# Side-chain substitutions in a nanobody directed at a Bacillota cupin

The target was a cupin from Bacillota, possibly a single domain of a larger protein. Its site consisted mostly of loops, with short stretches of strand and helix.

Target sequence: MSLSNIDETKIVTLPDGLYKNVQGQVLISPANGSDENVLRLFHIAQGGFSANHEHDFPHYIYVLEGEGTIELNHEKFPIRAGSYAFVPNNAQHQLVNTATTGQTLKFLCMVPVEGHKGFPE

Starting nanobody (VHH): QVQLQESGGGLVQAGGSLRLSCAASAALSEFFFVGWYRQAPGKERAAAAAAFLNGGIYAADSVKGRFTISRDNAKNTVYLQMNSLKPEDTAVYYCAASATLNPGDIYWGQGTQVTVSS

Residues are numbered sequentially along each chain, without an antibody numbering scheme. Initially, the binder's CDR1 and CDR3 loops lay around target Pro15 and Pro120, while CDR2 reached target Leu18, Tyr19 and the segments around His53 and Lys117. Each step modified the working design, the best obtained so far, and was compared with it. All structures and outcomes were computed rather than measured, with a model scoring each interface.

## 1. G56D

With G56D, predicted affinity was far lower. Binder Gly56, in CDR2, had only grazed target Glu54 and His55, and the variant could not be placed reliably. A carboxylate here may have crowded the target loop or been repelled by its glutamate.

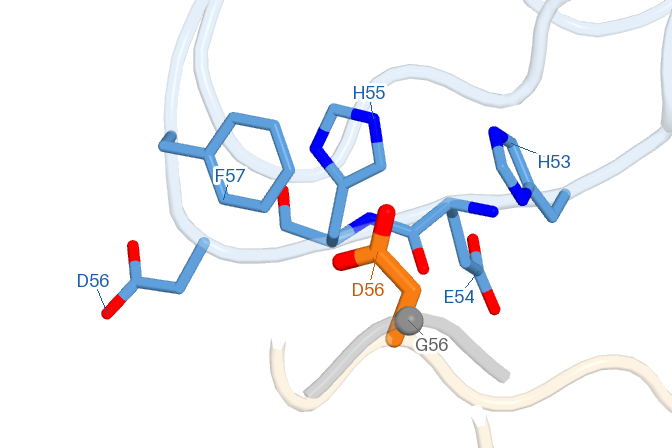
G56D overlaid on the earlier pose near target Glu54 and His55, with the old residue gray, the new one orange and the target blue. The close-ups each come from a single predicted structure, whose polar contacts are dashed; a bond that most other predictions lack is treated as absent in the text.

## 2. G55A/S98T

G55A/S98T came out far behind in the prediction. Binder Gly55 had lightly touched target Glu54 and His55, while Ser98 in CDR3 rested on target Pro15. Both substitutions added a methyl group, but no dependable complex emerged to show whether either caused crowding.

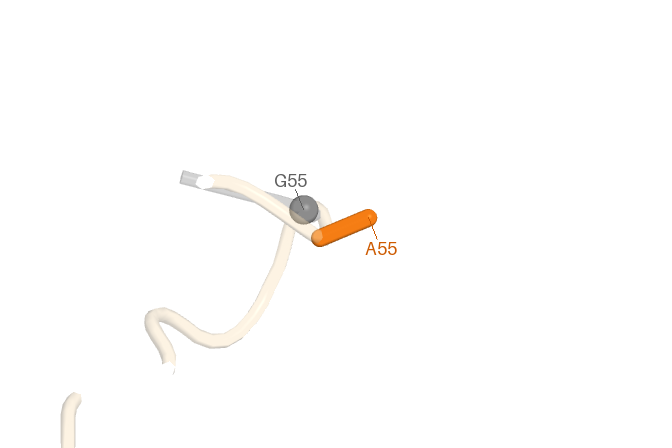
G55A overlaid on the earlier pose, with no target residue near enough to draw.

## 3. G56K/Y58Q

The modelled interface deteriorated sharply with G56K/Y58Q, leaving the binding geometry uncertain. Glutamine removed a CDR2 ring that had covered target Leu18 and Asn52. Both charges had now fared poorly at binder position 56, suggesting a need for glycine's size or flexibility, although lysine was not tested alone.

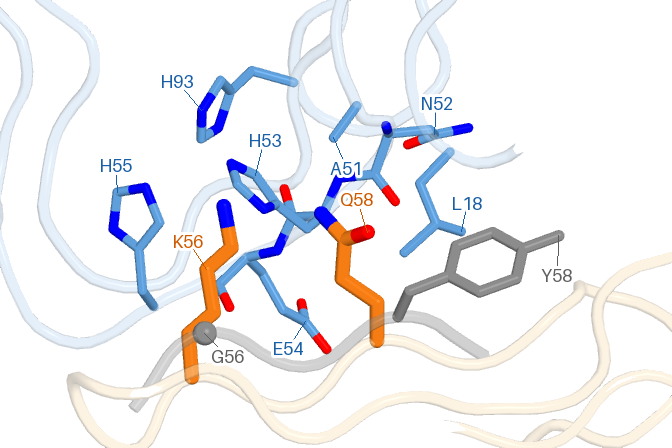
G56K/Y58Q superimposed on the earlier pose beside target Leu18, Asn52, Glu54 and His55.

## 4. F52W

F52W was superior by the score and became the working design. In CDR2, Phe52 had lain against target Leu18, Tyr19 and His53. Tryptophan kept these partners, reached target Ala51 and formed a hydrogen bond to Tyr19. Its larger ring and NH donor probably suited this partly polar patch, outweighing the contacts that binder Phe32 lost with target Leu14 and binder Tyr58 with target Leu18.

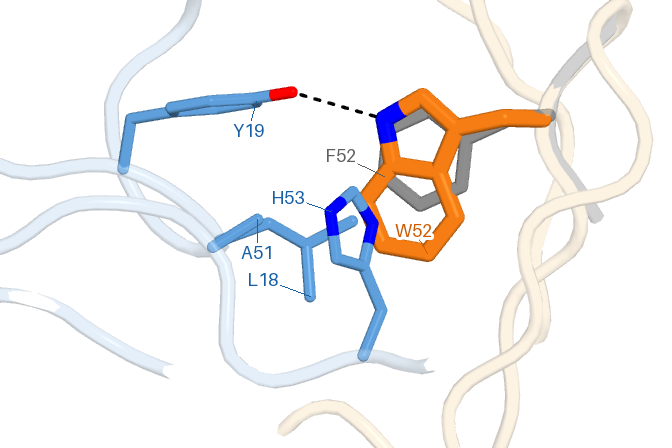
F52W among target Leu18, Tyr19, Ala51 and His53.

## 5. L53D/G104N

L53D/G104N was markedly inferior by the score and yielded no reliable complex. Binder Leu53 had packed against target Lys117 and Gly118, whereas Gly104 in CDR3 only brushed target Thr13. Despite the nearby lysine, aspartate may have been a poor replacement for nonpolar packing, though losing the glycine could also have mattered.

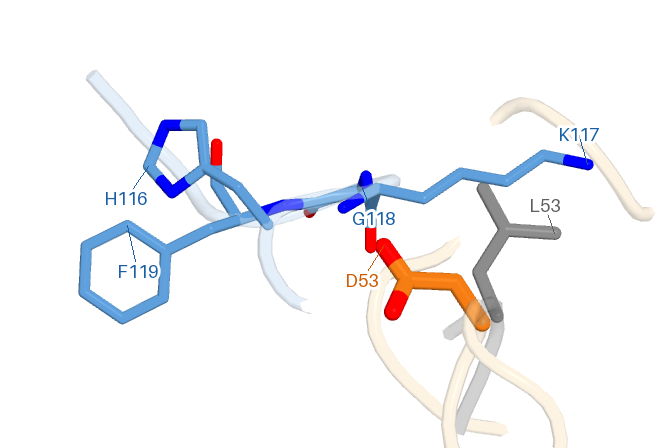
L53D placed on the earlier pose near target Lys117 and Gly118.

## 6. Y58V/T100N

Predicted affinity was much lower after Y58V/T100N. Binder Tyr58 had contacted target Asn52, and Thr100 in CDR3 had lain against target Gly118, hydrogen-bonding to its backbone. Either the shorter valine or the more polar asparagine might have disrupted this fit, but the variant's placement was too uncertain to tell.

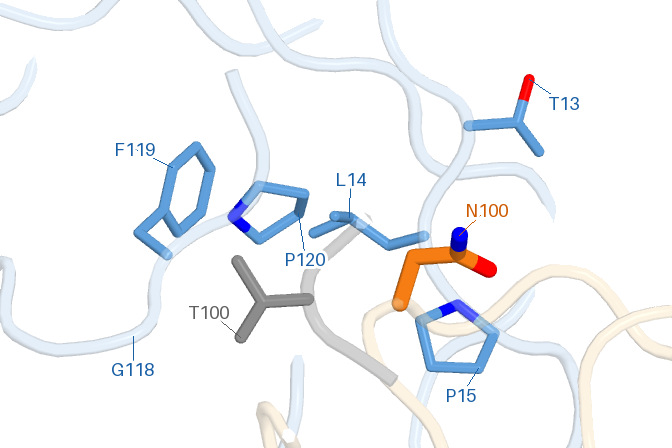
T100N overlaid on the earlier pose near target Pro15, Gly118 and Pro120.

## 7. L53V

L53V came out behind in the prediction. Valine still touched target Lys117 and Gly118, so the contacts did not explain the decline. Its shorter, β-branched side chain may have fitted less closely.

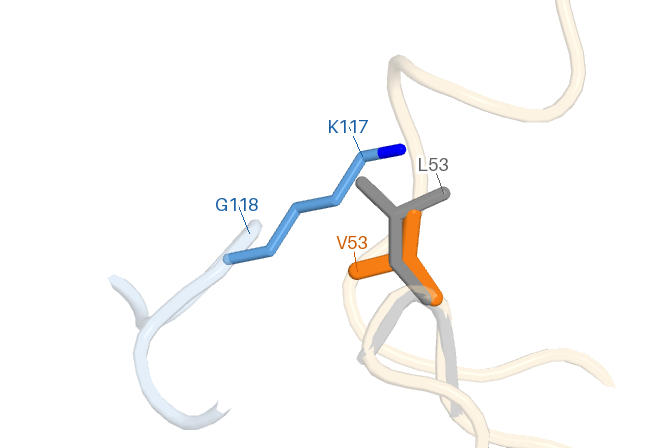
L53V beside target Lys117 and Gly118.

## 8. G55A

G55A alone was far inferior by the score, with no trustworthy placement. This substitution was therefore sufficient for a loss like that in step 2. Since the glycine hardly touched target Glu54 and His55, it may have served to permit a tight CDR2 turn or a close approach.

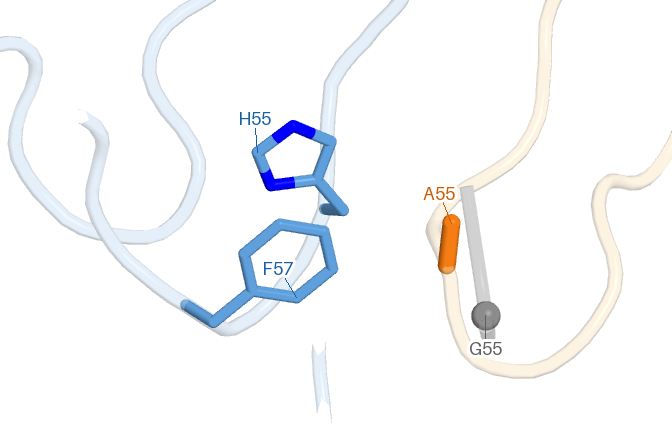
G55A superimposed on the earlier pose near target His55 and Phe57.

## 9. L101T/I106L

The modelled interface improved with L101T/I106L, and both CDR3 substitutions were carried forward. Binder position 101 had no persistent target contact before or after, and Leu106 met target Pro15 as isoleucine had. Elsewhere, binder Ala47 and Tyr58 gained contact with target Leu18, while binder Phe32 and Ser98 lost target Pro15. This suggested a small repositioning, attributable to neither substitution individually.

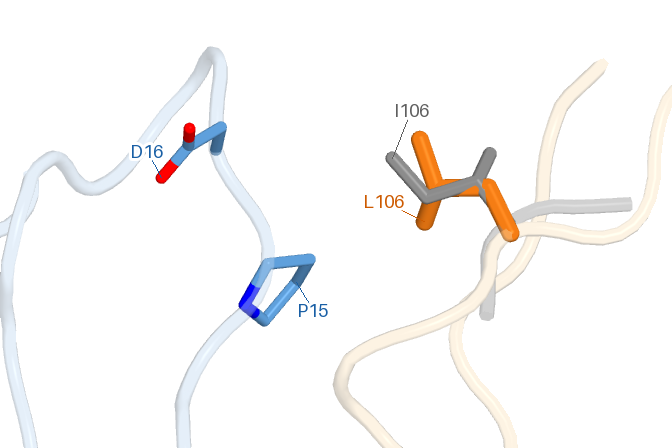
I106L beside target Pro15 and Asp16.

## 10. F32I/Y58D

F32I/Y58D fell far behind in the prediction. Phe32 in CDR1 had nestled against target Tyr19, Phe119 and Pro120, and binder Tyr58 against target Leu18 and Asn52. The new contacts were uncertain, but removing both rings and placing a charge near leucine probably undermined the nonpolar packing.

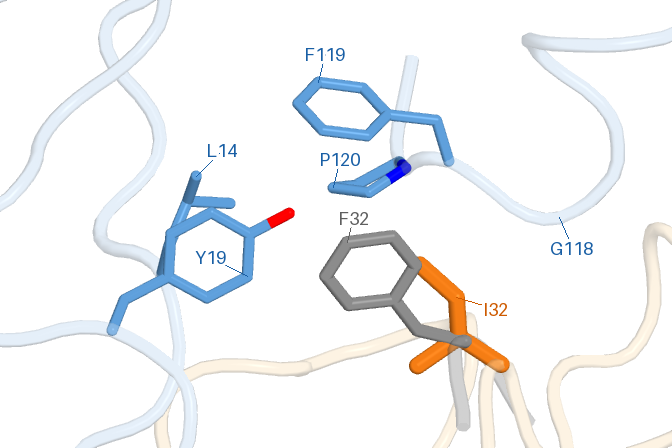
F32I with target Leu14, Tyr19, Phe119 and Pro120.

## 11. F32N/N54V

F32N/N54V gave far lower predicted affinity and no well-defined binding mode. A small polar residue replaced the ring that had faced target Tyr19, Phe119 and Pro120. Meanwhile, valine could not reproduce the side-chain hydrogen bond from binder Asn54 to the backbone of target Gly115. Either mismatch could have been responsible.

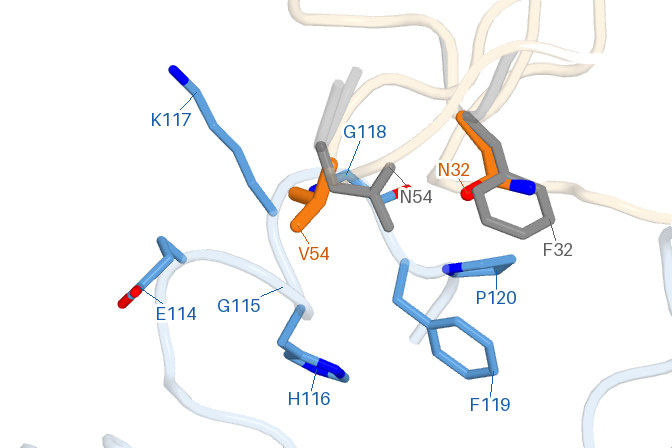
F32N/N54V overlaid on the earlier pose along target Glu114 to Pro120.

## 12. Y58L

With Y58L, the modelled interface deteriorated. Leucine retained contact with target Asn52, but both it and binder Ala47 lost target Leu18. Hydrophobicity alone thus appeared insufficient at a position where the flat ring had spanned both target residues.

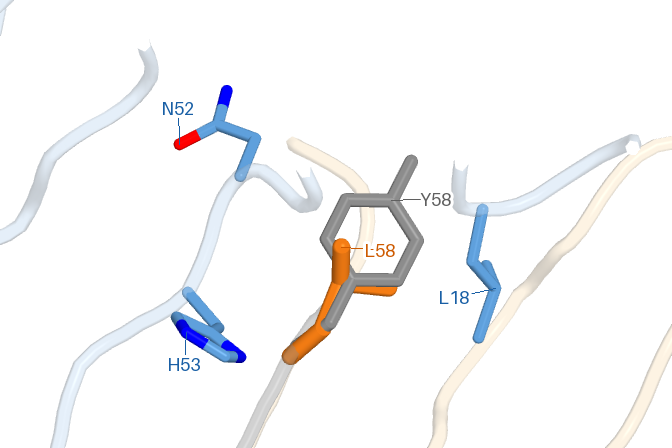
Y58L near target Leu18, Asn52 and His53.

## 13. W52F/Y58T

W52F/Y58T was inferior by the score. Restoring phenylalanine removed the hydrogen bond to target Tyr19 and that side chain's packing with target Ala51 and His53. Binder Thr58 touched target Leu18 and His53 and hydrogen-bonded to the backbone of target Asn52, while framework Lys64 gained a bond to target Gln92. These additions apparently did not compensate, consistent with the advantage of tryptophan in step 4.

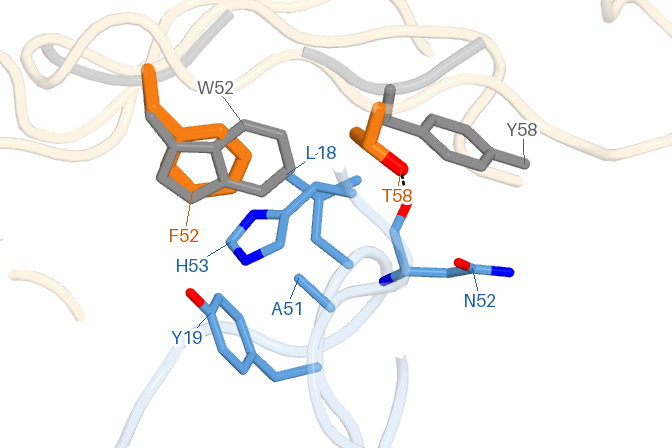
W52F/Y58T with target Leu18, Tyr19 and Ala51 to His53.

## 14. F33V/Y58H

Predicted affinity was higher with F33V/Y58H, which became the working design. In CDR1, valine kept target Leu18 but gave up phenylalanine's contacts with target Pro15 and Tyr19. Binder His58 preserved the packing against target Leu18 and Asn52 and added a hydrogen bond to the latter's backbone.

Binder Phe32 and Ser98 also regained target Pro15, and binder Ala50 replaced Ala47 against target Leu18. The smaller valine may have let its neighbours settle while histidine combined a ring with a well-placed polar group, but the effects were not separated.

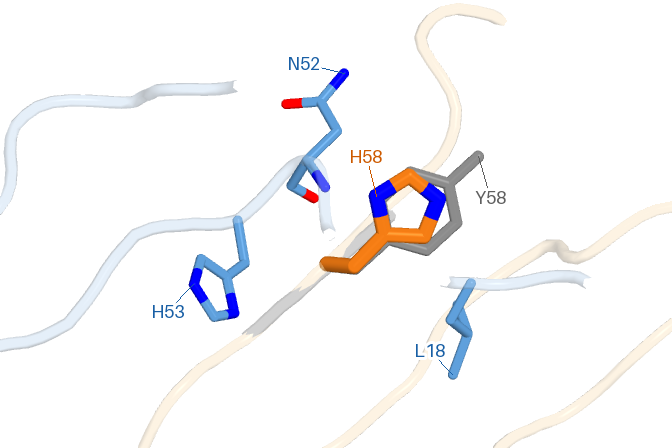
Y58H beside target Leu18, Asn52 and His53.

## 15. L53I/P103K

L53I/P103K came out behind in the prediction. Isoleucine retained target Lys117 and Gly118, but lysine in CDR3 exchanged proline's packing on target Pro120 for a glancing contact with target Thr13. Binder Asn54 also lost target Lys117, and binder His58 lost target Leu18. These losses plausibly outweighed the gains, which included a backbone hydrogen bond between binder Thr100 and target Glu121.

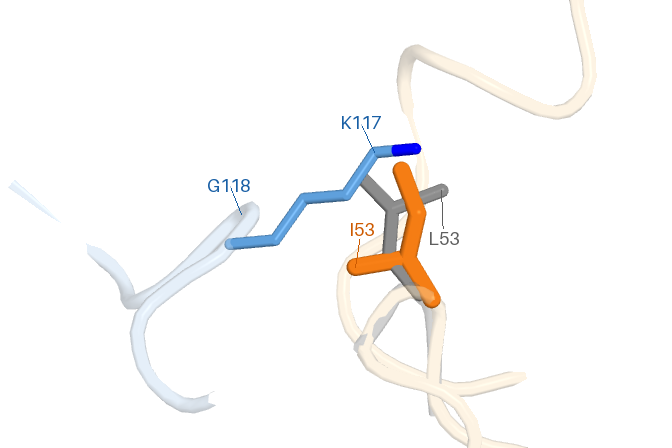
L53I next to target Lys117 and Gly118.

## 16. N54Q/H58Y

Predicted affinity was lower for N54Q/H58Y. Both residues kept their packing partners, but their hydrogen bonds to the target backbone, at Gly115 and Asn52 respectively, disappeared. The longer side chains probably misplaced their polar groups, although the cost of each remained unknown.

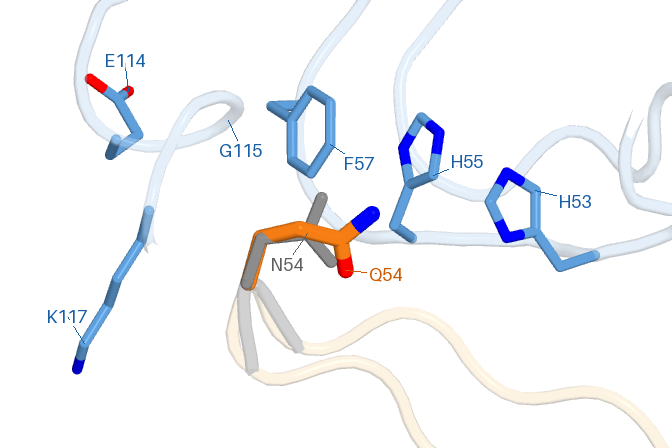
N54Q among target Phe57, Gly115 and Lys117.

## 17. V33E/S98D

The modelled interface deteriorated severely with V33E/S98D, and no reliable arrangement was found. Binder Val33 and Ser98 had contacted target Leu18 and Pro15, respectively. Carboxylates are costly to remove from water, and this nonpolar patch presumably offered little in return.

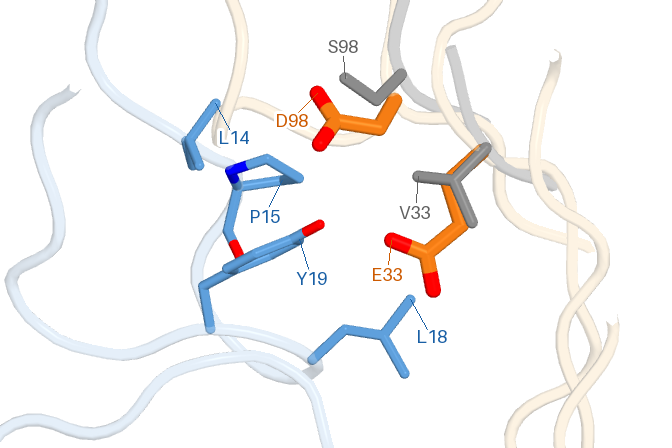
V33E/S98D placed on the earlier pose near target Leu14, Pro15, Leu18 and Tyr19.

## 18. W52L/L106K

W52L/L106K was far inferior by the score. Binder Leu52 merely skimmed target Leu18, Tyr19 and His53 and lacked tryptophan's hydrogen bond. Binder Lys106 bonded to the backbone of target Asp16 but no longer covered Pro15. The backbone bond between binder Gly104 and target Thr13 was also lost, suggesting that the disruption spread beyond the substituted positions.

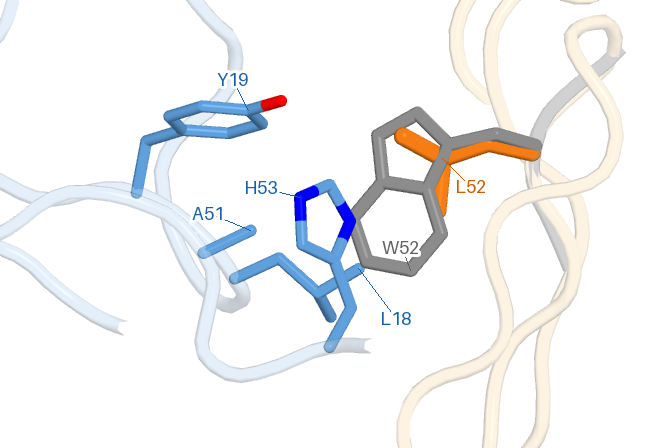
W52L with target Leu18, Tyr19, Ala51 and His53.

## 19. I57Y

I57Y left predicted affinity essentially unchanged and was not retained. Both CDR2 residues bonded to target Glu54 from backbone to backbone, which probably explained the tolerance. Binder His58 lost contact with target Leu18 without an evident net cost.

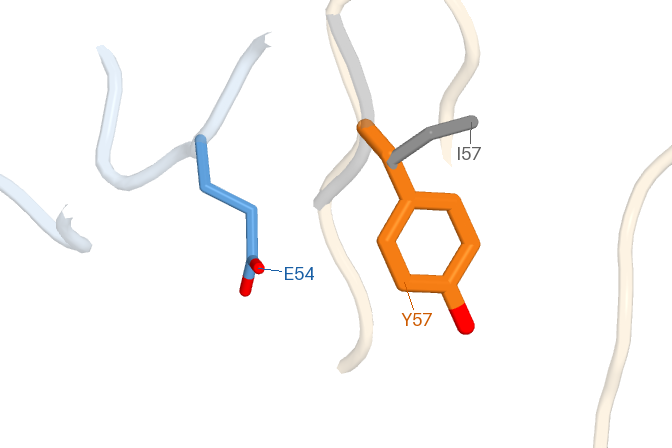
I57Y beside target Glu54.

## The final design and the target's preferences

The best design arose in step 14 and carried F33V/F52W/Y58H/L101T/I106L. Its predicted affinity was far higher than that of the starting nanobody, and its interface was modelled with confidence.

Final sequence: QVQLQESGGGLVQAGGSLRLSCAASAALSEFFVVGWYRQAPGKERAAAAAAWLNGGIHAADSVKGRFTISRDNAKNTVYLQMNSLKPEDTAVYYCAASATTNPGDLYWGQGTQVTVSS

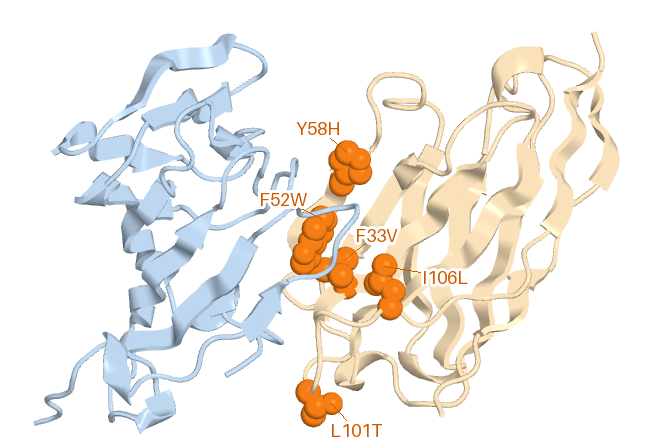
The final complex, with the target pale blue, the binder pale orange and side chains that differ from the start shown as orange spheres.

The predictions favored a CDR2 that combined close packing with precisely placed hydrogen bonds. The clearest evidence supported binder Trp52, a large aromatic donor against target Leu18, Tyr19, Ala51 and His53. Paired substitutions supported binder Asn54 and His58, which reached the target backbone at Gly115 and Asn52. At binder position 53, leucine was preferred to valine against target Lys117 and Gly118.

Around this core, the favored design placed aromatic Phe32 against target Tyr19, Phe119 and Pro120. Nonpolar binder Val33, Pro103 and Leu106 covered target Leu18, Pro120 and Pro15, respectively, although none of these binder positions was varied alone. Binder position 57, acting through its backbone, accepted either isoleucine or tyrosine.

The predictions argued against replacing binder Gly55 or Gly56, despite their sparse contacts, and against shrinking Trp52. On the evidence of paired substitutions, they also disfavored removing the ring of binder Phe32 or introducing charges where uncharged side chains packed against the target.